The target is a DUF5655 domain-containing protein from Romboutsia, possibly just one domain of it: MDSTAIYLKSKLNLNNFTLVKTTSNKFVAFKCLYKYTKCIYINIFDDYIEIKIDKVFDNKYFFNGIERLLISKKFFDNIDDSINYIQKNLAV

The starting design is a 66-residue minibinder: EEVYNVDESPETVYSRIQKNRGKIELLRAFRFRFDDDGDDDDDDDFVAFDVRKGGRRVVIVSRVKN

Backbone model:
Amino acid sequence: MDSTAIYLKSKLNLNNFTLVKTTSNKFVAFKCLYKYTKCIYINIFDDYIEIKIDKVFDNKYFFNGIERLLISKKFFDNIDDSINYIQKNLAV
Amino acid sequence: EEVYNVDESPETVYSRIQKNRGKIELLRAFRFRFDDDGDDDDDDDFVAFDVRKGGRRVVIVSRVKN
């Protein structure tokens, strides 16, 4: 696990969300709820951070497509500026 | 819980889970997508498999190939 993932875990109260590194500098925190999974996407670019939040609906056809509702998207100058926003959305 | 990123396709991961039903319980599976604004070619889909193995919760993340 790289240092960014360790940093995020140290600064955030994950509140039973699972934090996953998917590819280089891309992370998702997700929590499976009754009717959907809440996903917080943390996309780290050289000069900014993109945070996207969606609800992903569980369905029997997960190999064939994705059903989701985008809730919000925001940009920050760096990861530290995004921490409060991420934490707010981990509250569920 | 432990999280594993695997090189196997989601179909292969699913097949292995089903072949090991006595040892692995599939709790939930869902597909999620990283998408770039304005560049659809860089979108990446993944399937997360939330399983129980030996009383432990394990999450397996598999990239969907185009």
């Amino acid at each position: 696990m790289d240092s960014t993932a360790i940093y995020l875990k140290s600064k955030l109260n994950l509140n039973n969300f699972t934090l996953v590194k998917t590819t280089s500098n891309k992370f998702v925190a997700f929590k499976c709820l009754y009717k959907y999974t809440k996903c917080i996407y943390i996309n780290i670019f050289d000069d900014y951070i993109e945070i996207k939040i969606d609800k992903v609906f569980d369905n029997k056809y997960f190999f064939n497509g994705i059903e989701r509702l985008l809730i919000s998207k925001k940009f920050f100058d760096n990861i530290d500026d995004s921490i409060n926003y991420i934490q707010k959305n981990l509250a569920v | 819980e432990e999280v594993y990123n695997v090189d196997e396709s989601p179909e292969t991961v699913y097949s292995r889970i089903q072949k090991n039903r006595g040892k692995i319980e599939l709790l939930r599976a869902f597909r999620f997508r990283f998408d770039d604004d304005g560049d659809d070619d860089d979108d990446d889909d993944f399937v997360a498999f939330d399983v129980r193995k030996g009383g432990r919760r394990v999450v397996i993340v598999s990239r969907v190939k185009n």

The site combines a sheet surface, including target Val20, Thr22, Phe30 and Tyr41, with a loop carrying target Phe62 and Phe63. The binder lays its second strand across this site, while its helix meets the loop. All effects on binding here, like the structures, are computed and would need confirming by experiment. Below, residues belong to the binder unless marked as the target's, and the baseline is the best design so far.

## Design 1: A29F

A29F is predicted to boost binding. Ala29, on the second strand, already touches target Phe62, and phenylalanine keeps that contact, probably burying more nonpolar surface. Elsewhere, Asp44 gains a salt bridge to target Lys26, while Arg31 leaves target Phe62. This becomes the baseline.

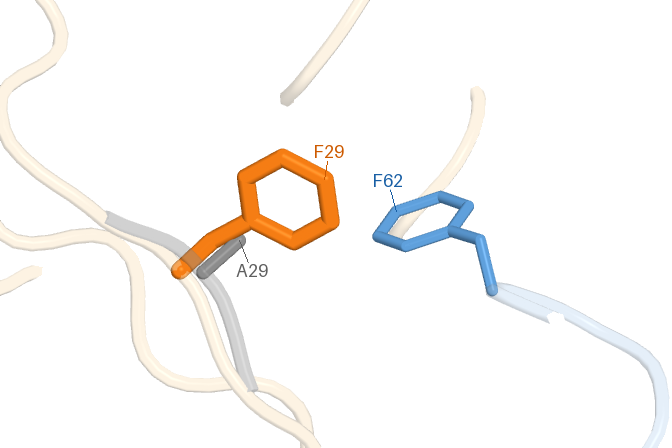
A29F beside target Phe62, with the old side chain gray, the new one orange and the target blue. Throughout, dashed lines are the polar contacts of just the one model drawn; the text counts only contacts that most of the models share.

## Design 2: Y4R

Y4R leaves predicted affinity about the same. Neither tyrosine nor arginine consistently reaches the target from this first-strand position, which may explain the tolerance. The baseline stays.

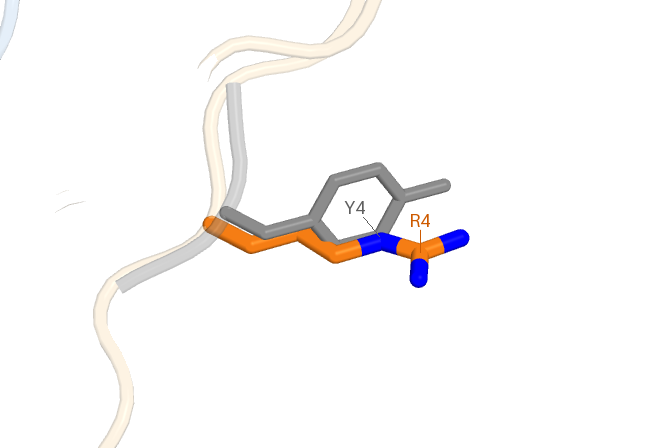
Y4R, with no target residue close enough to draw.

## Design 3: T12E

The calculation is essentially indifferent to T12E. This helix position has no lasting target contact before or after, so the added charge finds no partner. Thr12 is retained.

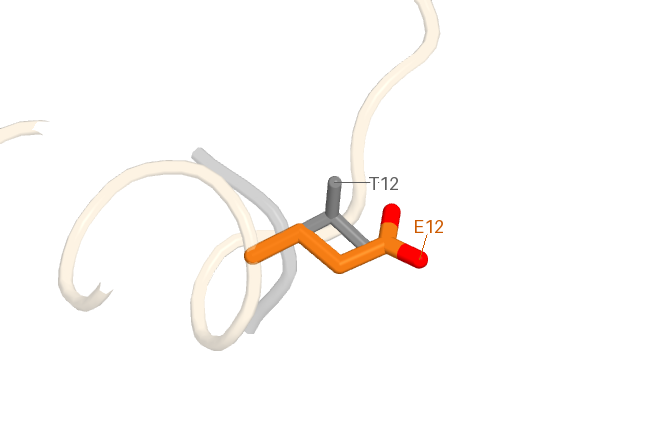
T12E, with no target residue nearby.

## Design 4: K23A

Predicted affinity falls sharply with K23A, and the binder can no longer be placed reliably. Lys23, in the helix, has no persistent contact with the target, so the interface does not explain the loss. The mutation is dropped.

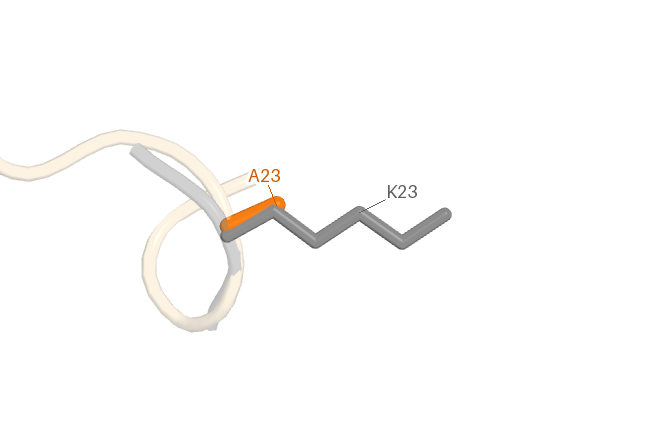
K23A laid onto the earlier design's pose, with no target residue in range.

## Design 5: G38D

G38D is strongly disfavored by the calculation. Neither residue engages the target from this loop, but Arg28 loses its salt bridge to target Asp58 and its hydrogen bond to the backbone of target Leu33. The cost may therefore be indirect. Gly38 stays.

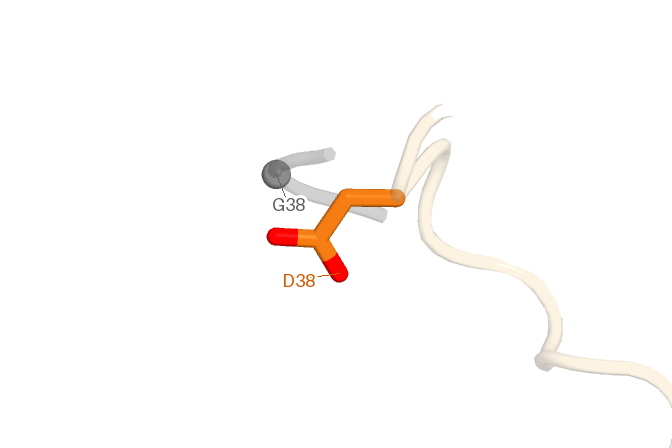
G38D, with the old binder laid onto the new pose and no target residue nearby.

## Design 6: K53R

K53R is predicted to diminish binding greatly, and yields no trustworthy model of the complex. The charge is conserved, and Lys53 on the third strand has no regular target partner, so the contacts offer no explanation. The baseline is unchanged.

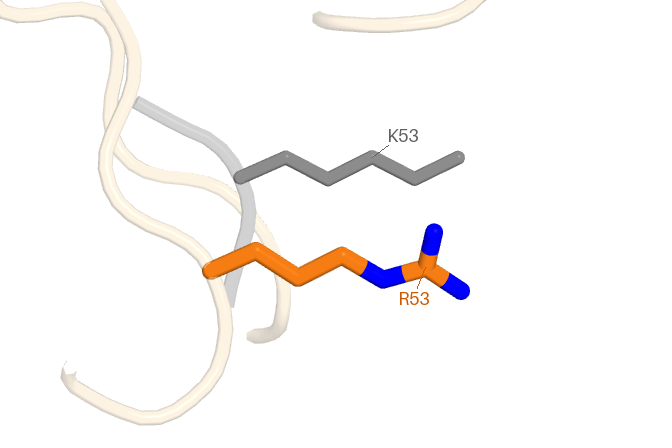
K53R, with no target residue close enough to show.

## Design 7: N5V, E11K, D44E

Predicted affinity rises with N5V, E11K and D44E together. Val5 trades a hydrogen bond to the backbone of target Lys21 for light contact with target Val20 and Lys21. Lys11 only grazes target Phe63, where Glu11 rested, and the longer Glu44 keeps the salt bridge to target Lys26.

Elsewhere, Asp37 pairs with target Lys52 and Ala48 meets target Phe30. No single mutation can take the credit, and all three carry forward.

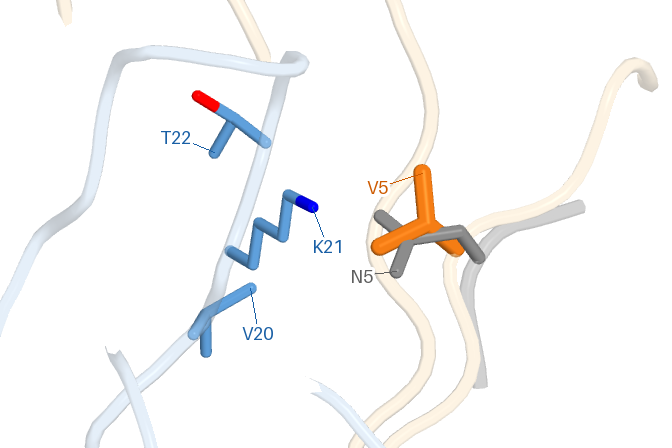
N5V beside target Val20, Lys21 and Thr22.

## Design 8: D50I

The calculation favors D50I. Asp50 has no steady partner across the interface, whereas isoleucine reaches from the third strand to brush target Phe30 and Cys32. A nonpolar side chain plausibly suits the edge of this hydrophobic patch better than a carboxylate, which prefers water. Although Asp37 loses its bridge to target Lys52, Ile50 joins the baseline.

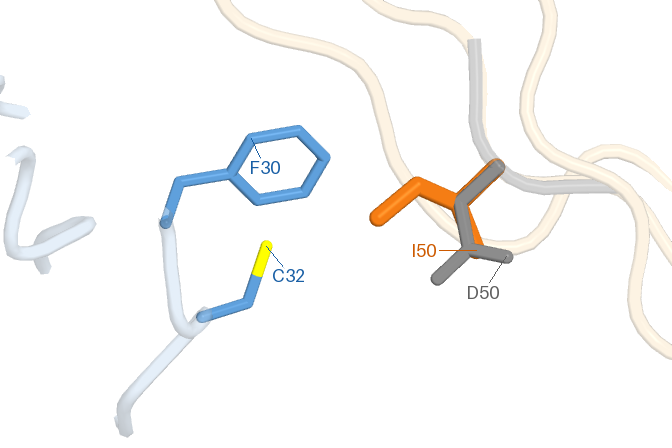
D50I near target Phe30 and Cys32.

## Design 9: Q18L

Q18L makes little difference to predicted binding. Both side chains at this helix position stay clear of the target, and new contacts elsewhere, such as Phe49 with target Phe62, bring no evident benefit. Gln18 remains.

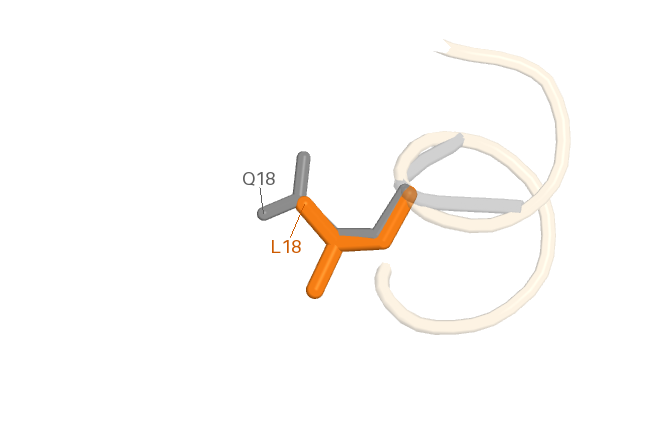
Q18L, with no target residue in range.

## Design 10: F46T

F46T is predicted to diminish binding severely. The third-strand ring of Phe46 lies against target Thr22, which the smaller threonine hardly reaches. Second-strand contacts also rearrange, with Phe30 leaving target Cys32 and Phe34 leaving target Phe27, so the ring may help seat that strand. Phe46 is kept.

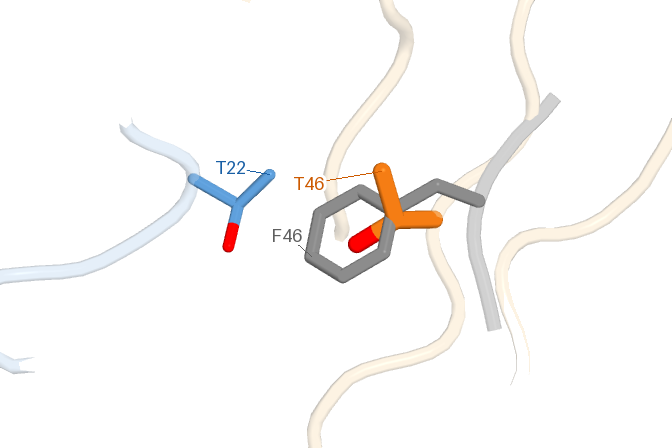
F46T beside target Thr22.

## Design 11: G38D

On the present baseline, G38D leaves predicted affinity roughly level. Position 38 still sits away from the target, but this time Arg28 keeps its contacts. The contrast with design 5 suggests that a mutation's computed effect can depend on the surrounding sequence. It is not adopted.

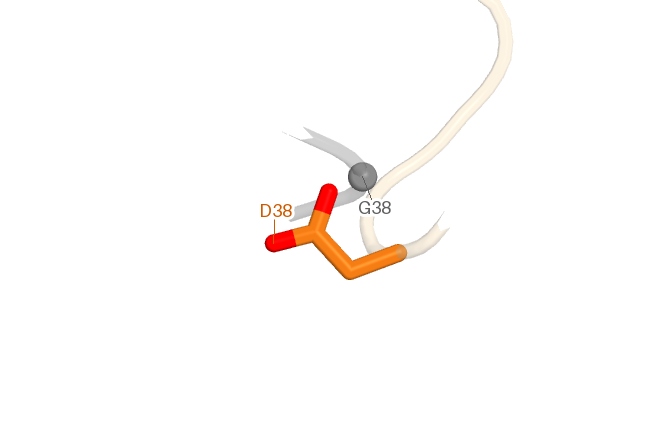
G38D, with no target residue near enough to draw.

## Design 12: F32Y

F32Y is neither favored nor disfavored by the calculation. Tyrosine preserves the second-strand ring's contacts with target Thr22, Val28 and Tyr41, and adds a hydrogen bond to that threonine. The bond may only repay the cost of taking a hydroxyl out of water. Phe32 stays.

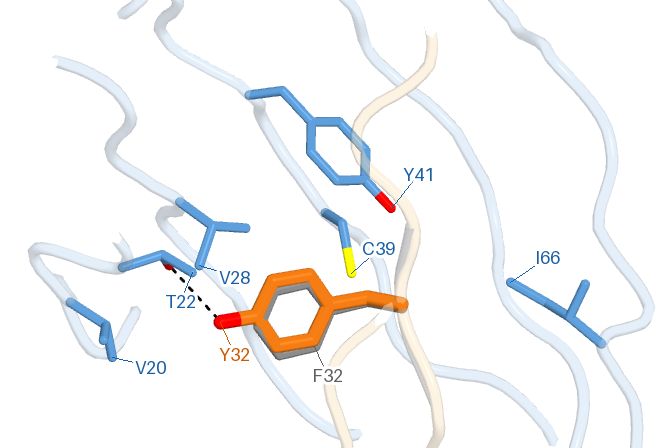
F32Y among target residues including Thr22, Val28 and Tyr41.

## Design 13: V3W

Predicted affinity falls with V3W. On the first strand, tryptophan keeps valine's contact with target Val20, reaches target Lys21 and hydrogen-bonds to the backbone of target Leu19. However, Val61 loses target Val20 and Ala48 loses target Phe30, suggesting that the bulky ring disturbs the wider fit. Val3 is retained.

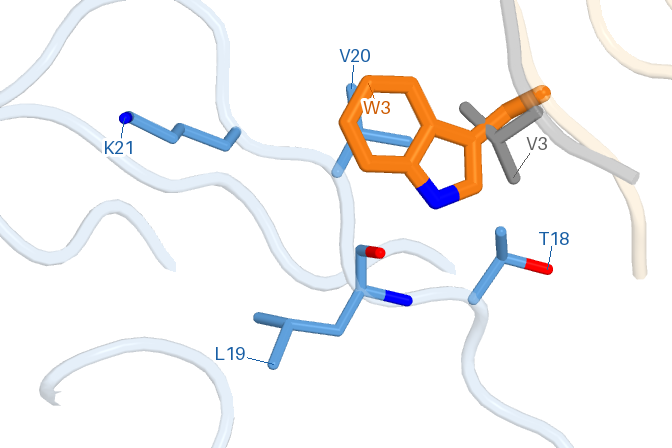
V3W beside target Thr18, Leu19, Val20 and Lys21.

## Design 14: F46D

F46D is disfavored by the calculation. Aspartate only skims target Thr22, and Asp35 loses its salt bridge to target Arg68. The penalty is milder than with threonine, but both results suggest that a small polar residue cannot replace the ring's surface. The baseline holds.

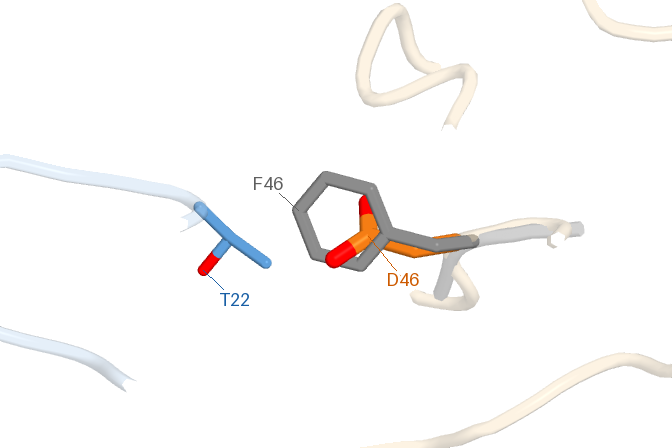
F46D next to target Thr22.

## Design 15: V3I, Y14Q, F46N

Together, V3I, Y14Q and F46N are predicted to diminish binding. Ile3 adds contact with target Thr18, Gln14 keeps target Phe62 but loses target Phe63, and Asn46 lets go of target Thr22. The result fits the earlier losses at position 46, though the three effects cannot be separated. None is kept.

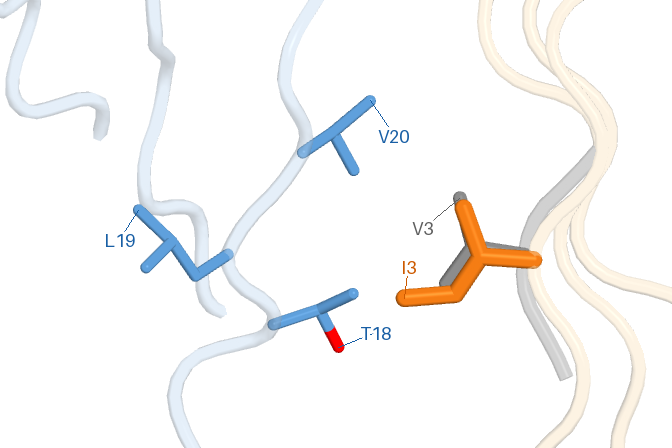
V3I near target Thr18, Leu19 and Val20.

## Design 16: R28L, F30I, F32A

Predicted affinity falls steeply with R28L, F30I and F32A, leaving no dependable bound arrangement. In the baseline, Arg28 pairs with target Asp58 and hydrogen-bonds to the backbone of target Leu33 and Tyr36. Phe30 covers target Phe30, Cys32 and Thr37, while Phe32 covers target Thr22, Val28 and Tyr41. Removing the charge and both rings probably strips too much from the second strand, but the individual costs are unknown. The set is discarded.

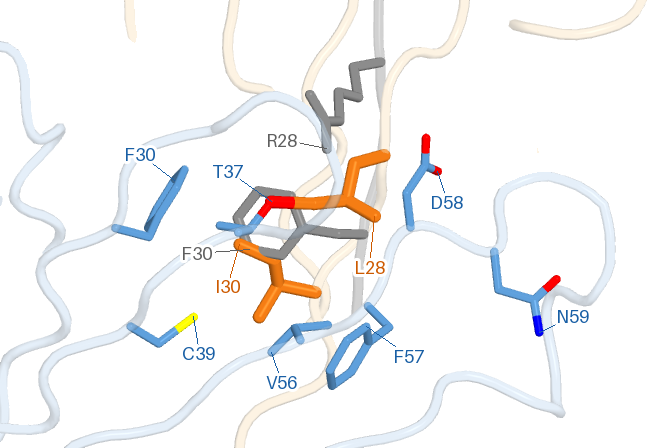
R28L and F30I among target residues including Phe30, Thr37 and Asp58.

## Design 17: F49L

With F49L, predicted binding holds about steady. Leucine gives up the third-strand ring's contact with target Phe63, perhaps tolerably because Tyr14 and Phe29 also cover that residue. The baseline keeps Phe49.

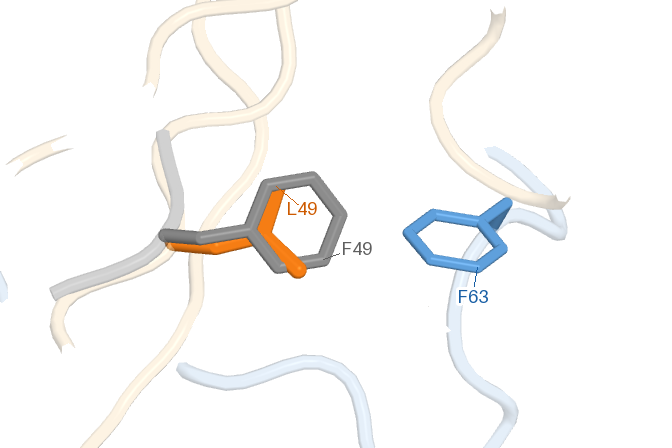
F49L near target Phe63.

## Design 18: F30Y

The calculation strongly disfavors F30Y and cannot settle on a placement for the binder. Phe30 sits against target Phe30, Cys32 and Thr37, where an added hydroxyl may lack room or a hydrogen-bond partner. The swap tolerated at position 32 is thus rejected here.

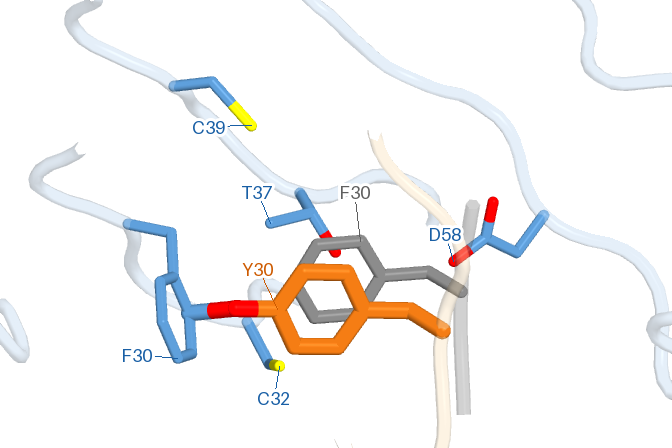
F30Y among target residues including Phe30, Cys32 and Thr37.

## Design 19: Y14F, F29A, S62A

Y14F, F29A and S62A together leave predicted affinity about unchanged. Phe14 still meets target Phe62 and Phe63, Ala29 keeps only the former, and position 62 on the binder's fourth strand stays off the target. Since this undoes the favored A29F, either the other mutations compensate or that ring matters less in this background. The baseline stands.

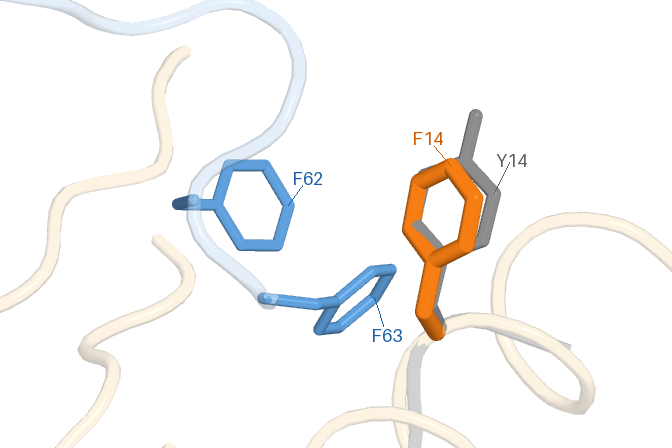
Y14F beside target Phe62 and Phe63.

## The final design

The best design is design 8, which carries N5V, E11K, A29F, D44E and D50I and is strongly favored over the start by the calculation: EEVYVVDESPKTVYSRIQKNRGKIELLRFFRFRFDDDGDDDDDEDFVAFIVRKGGRRVVIVSRVKN

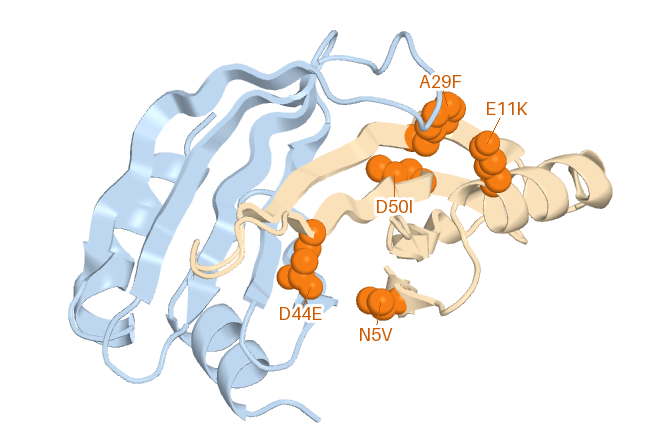
The final complex, with the target pale blue, the binder pale orange and side chains that differ from the start as orange spheres.

## What this target wants

The predictions favor an aromatic second strand laid across the target's sheet: phenylalanine at binder position 30 and phenylalanine or tyrosine at 32, supported by Phe46 against target Thr22. Around that core, they favor a compact hydrophobic residue at 3 and a nonpolar one at 50. Rings at 14 and 29 cover target Phe62 and Phe63, though the evidence that each is needed is weaker.

The favored model also uses the ring of Phe34 and pairs Arg28 with target Asp58, Asp35 with target Lys52 and Arg68, and Glu44 with target Lys26. None of these positions is tested alone.

The calculations argue against tyrosine at 30, small polar residues at 46, tryptophan at 3, and stripping positions 28, 30 and 32 together. They also favor keeping Lys23 and Lys53, so a position without target contacts is not automatically free to change.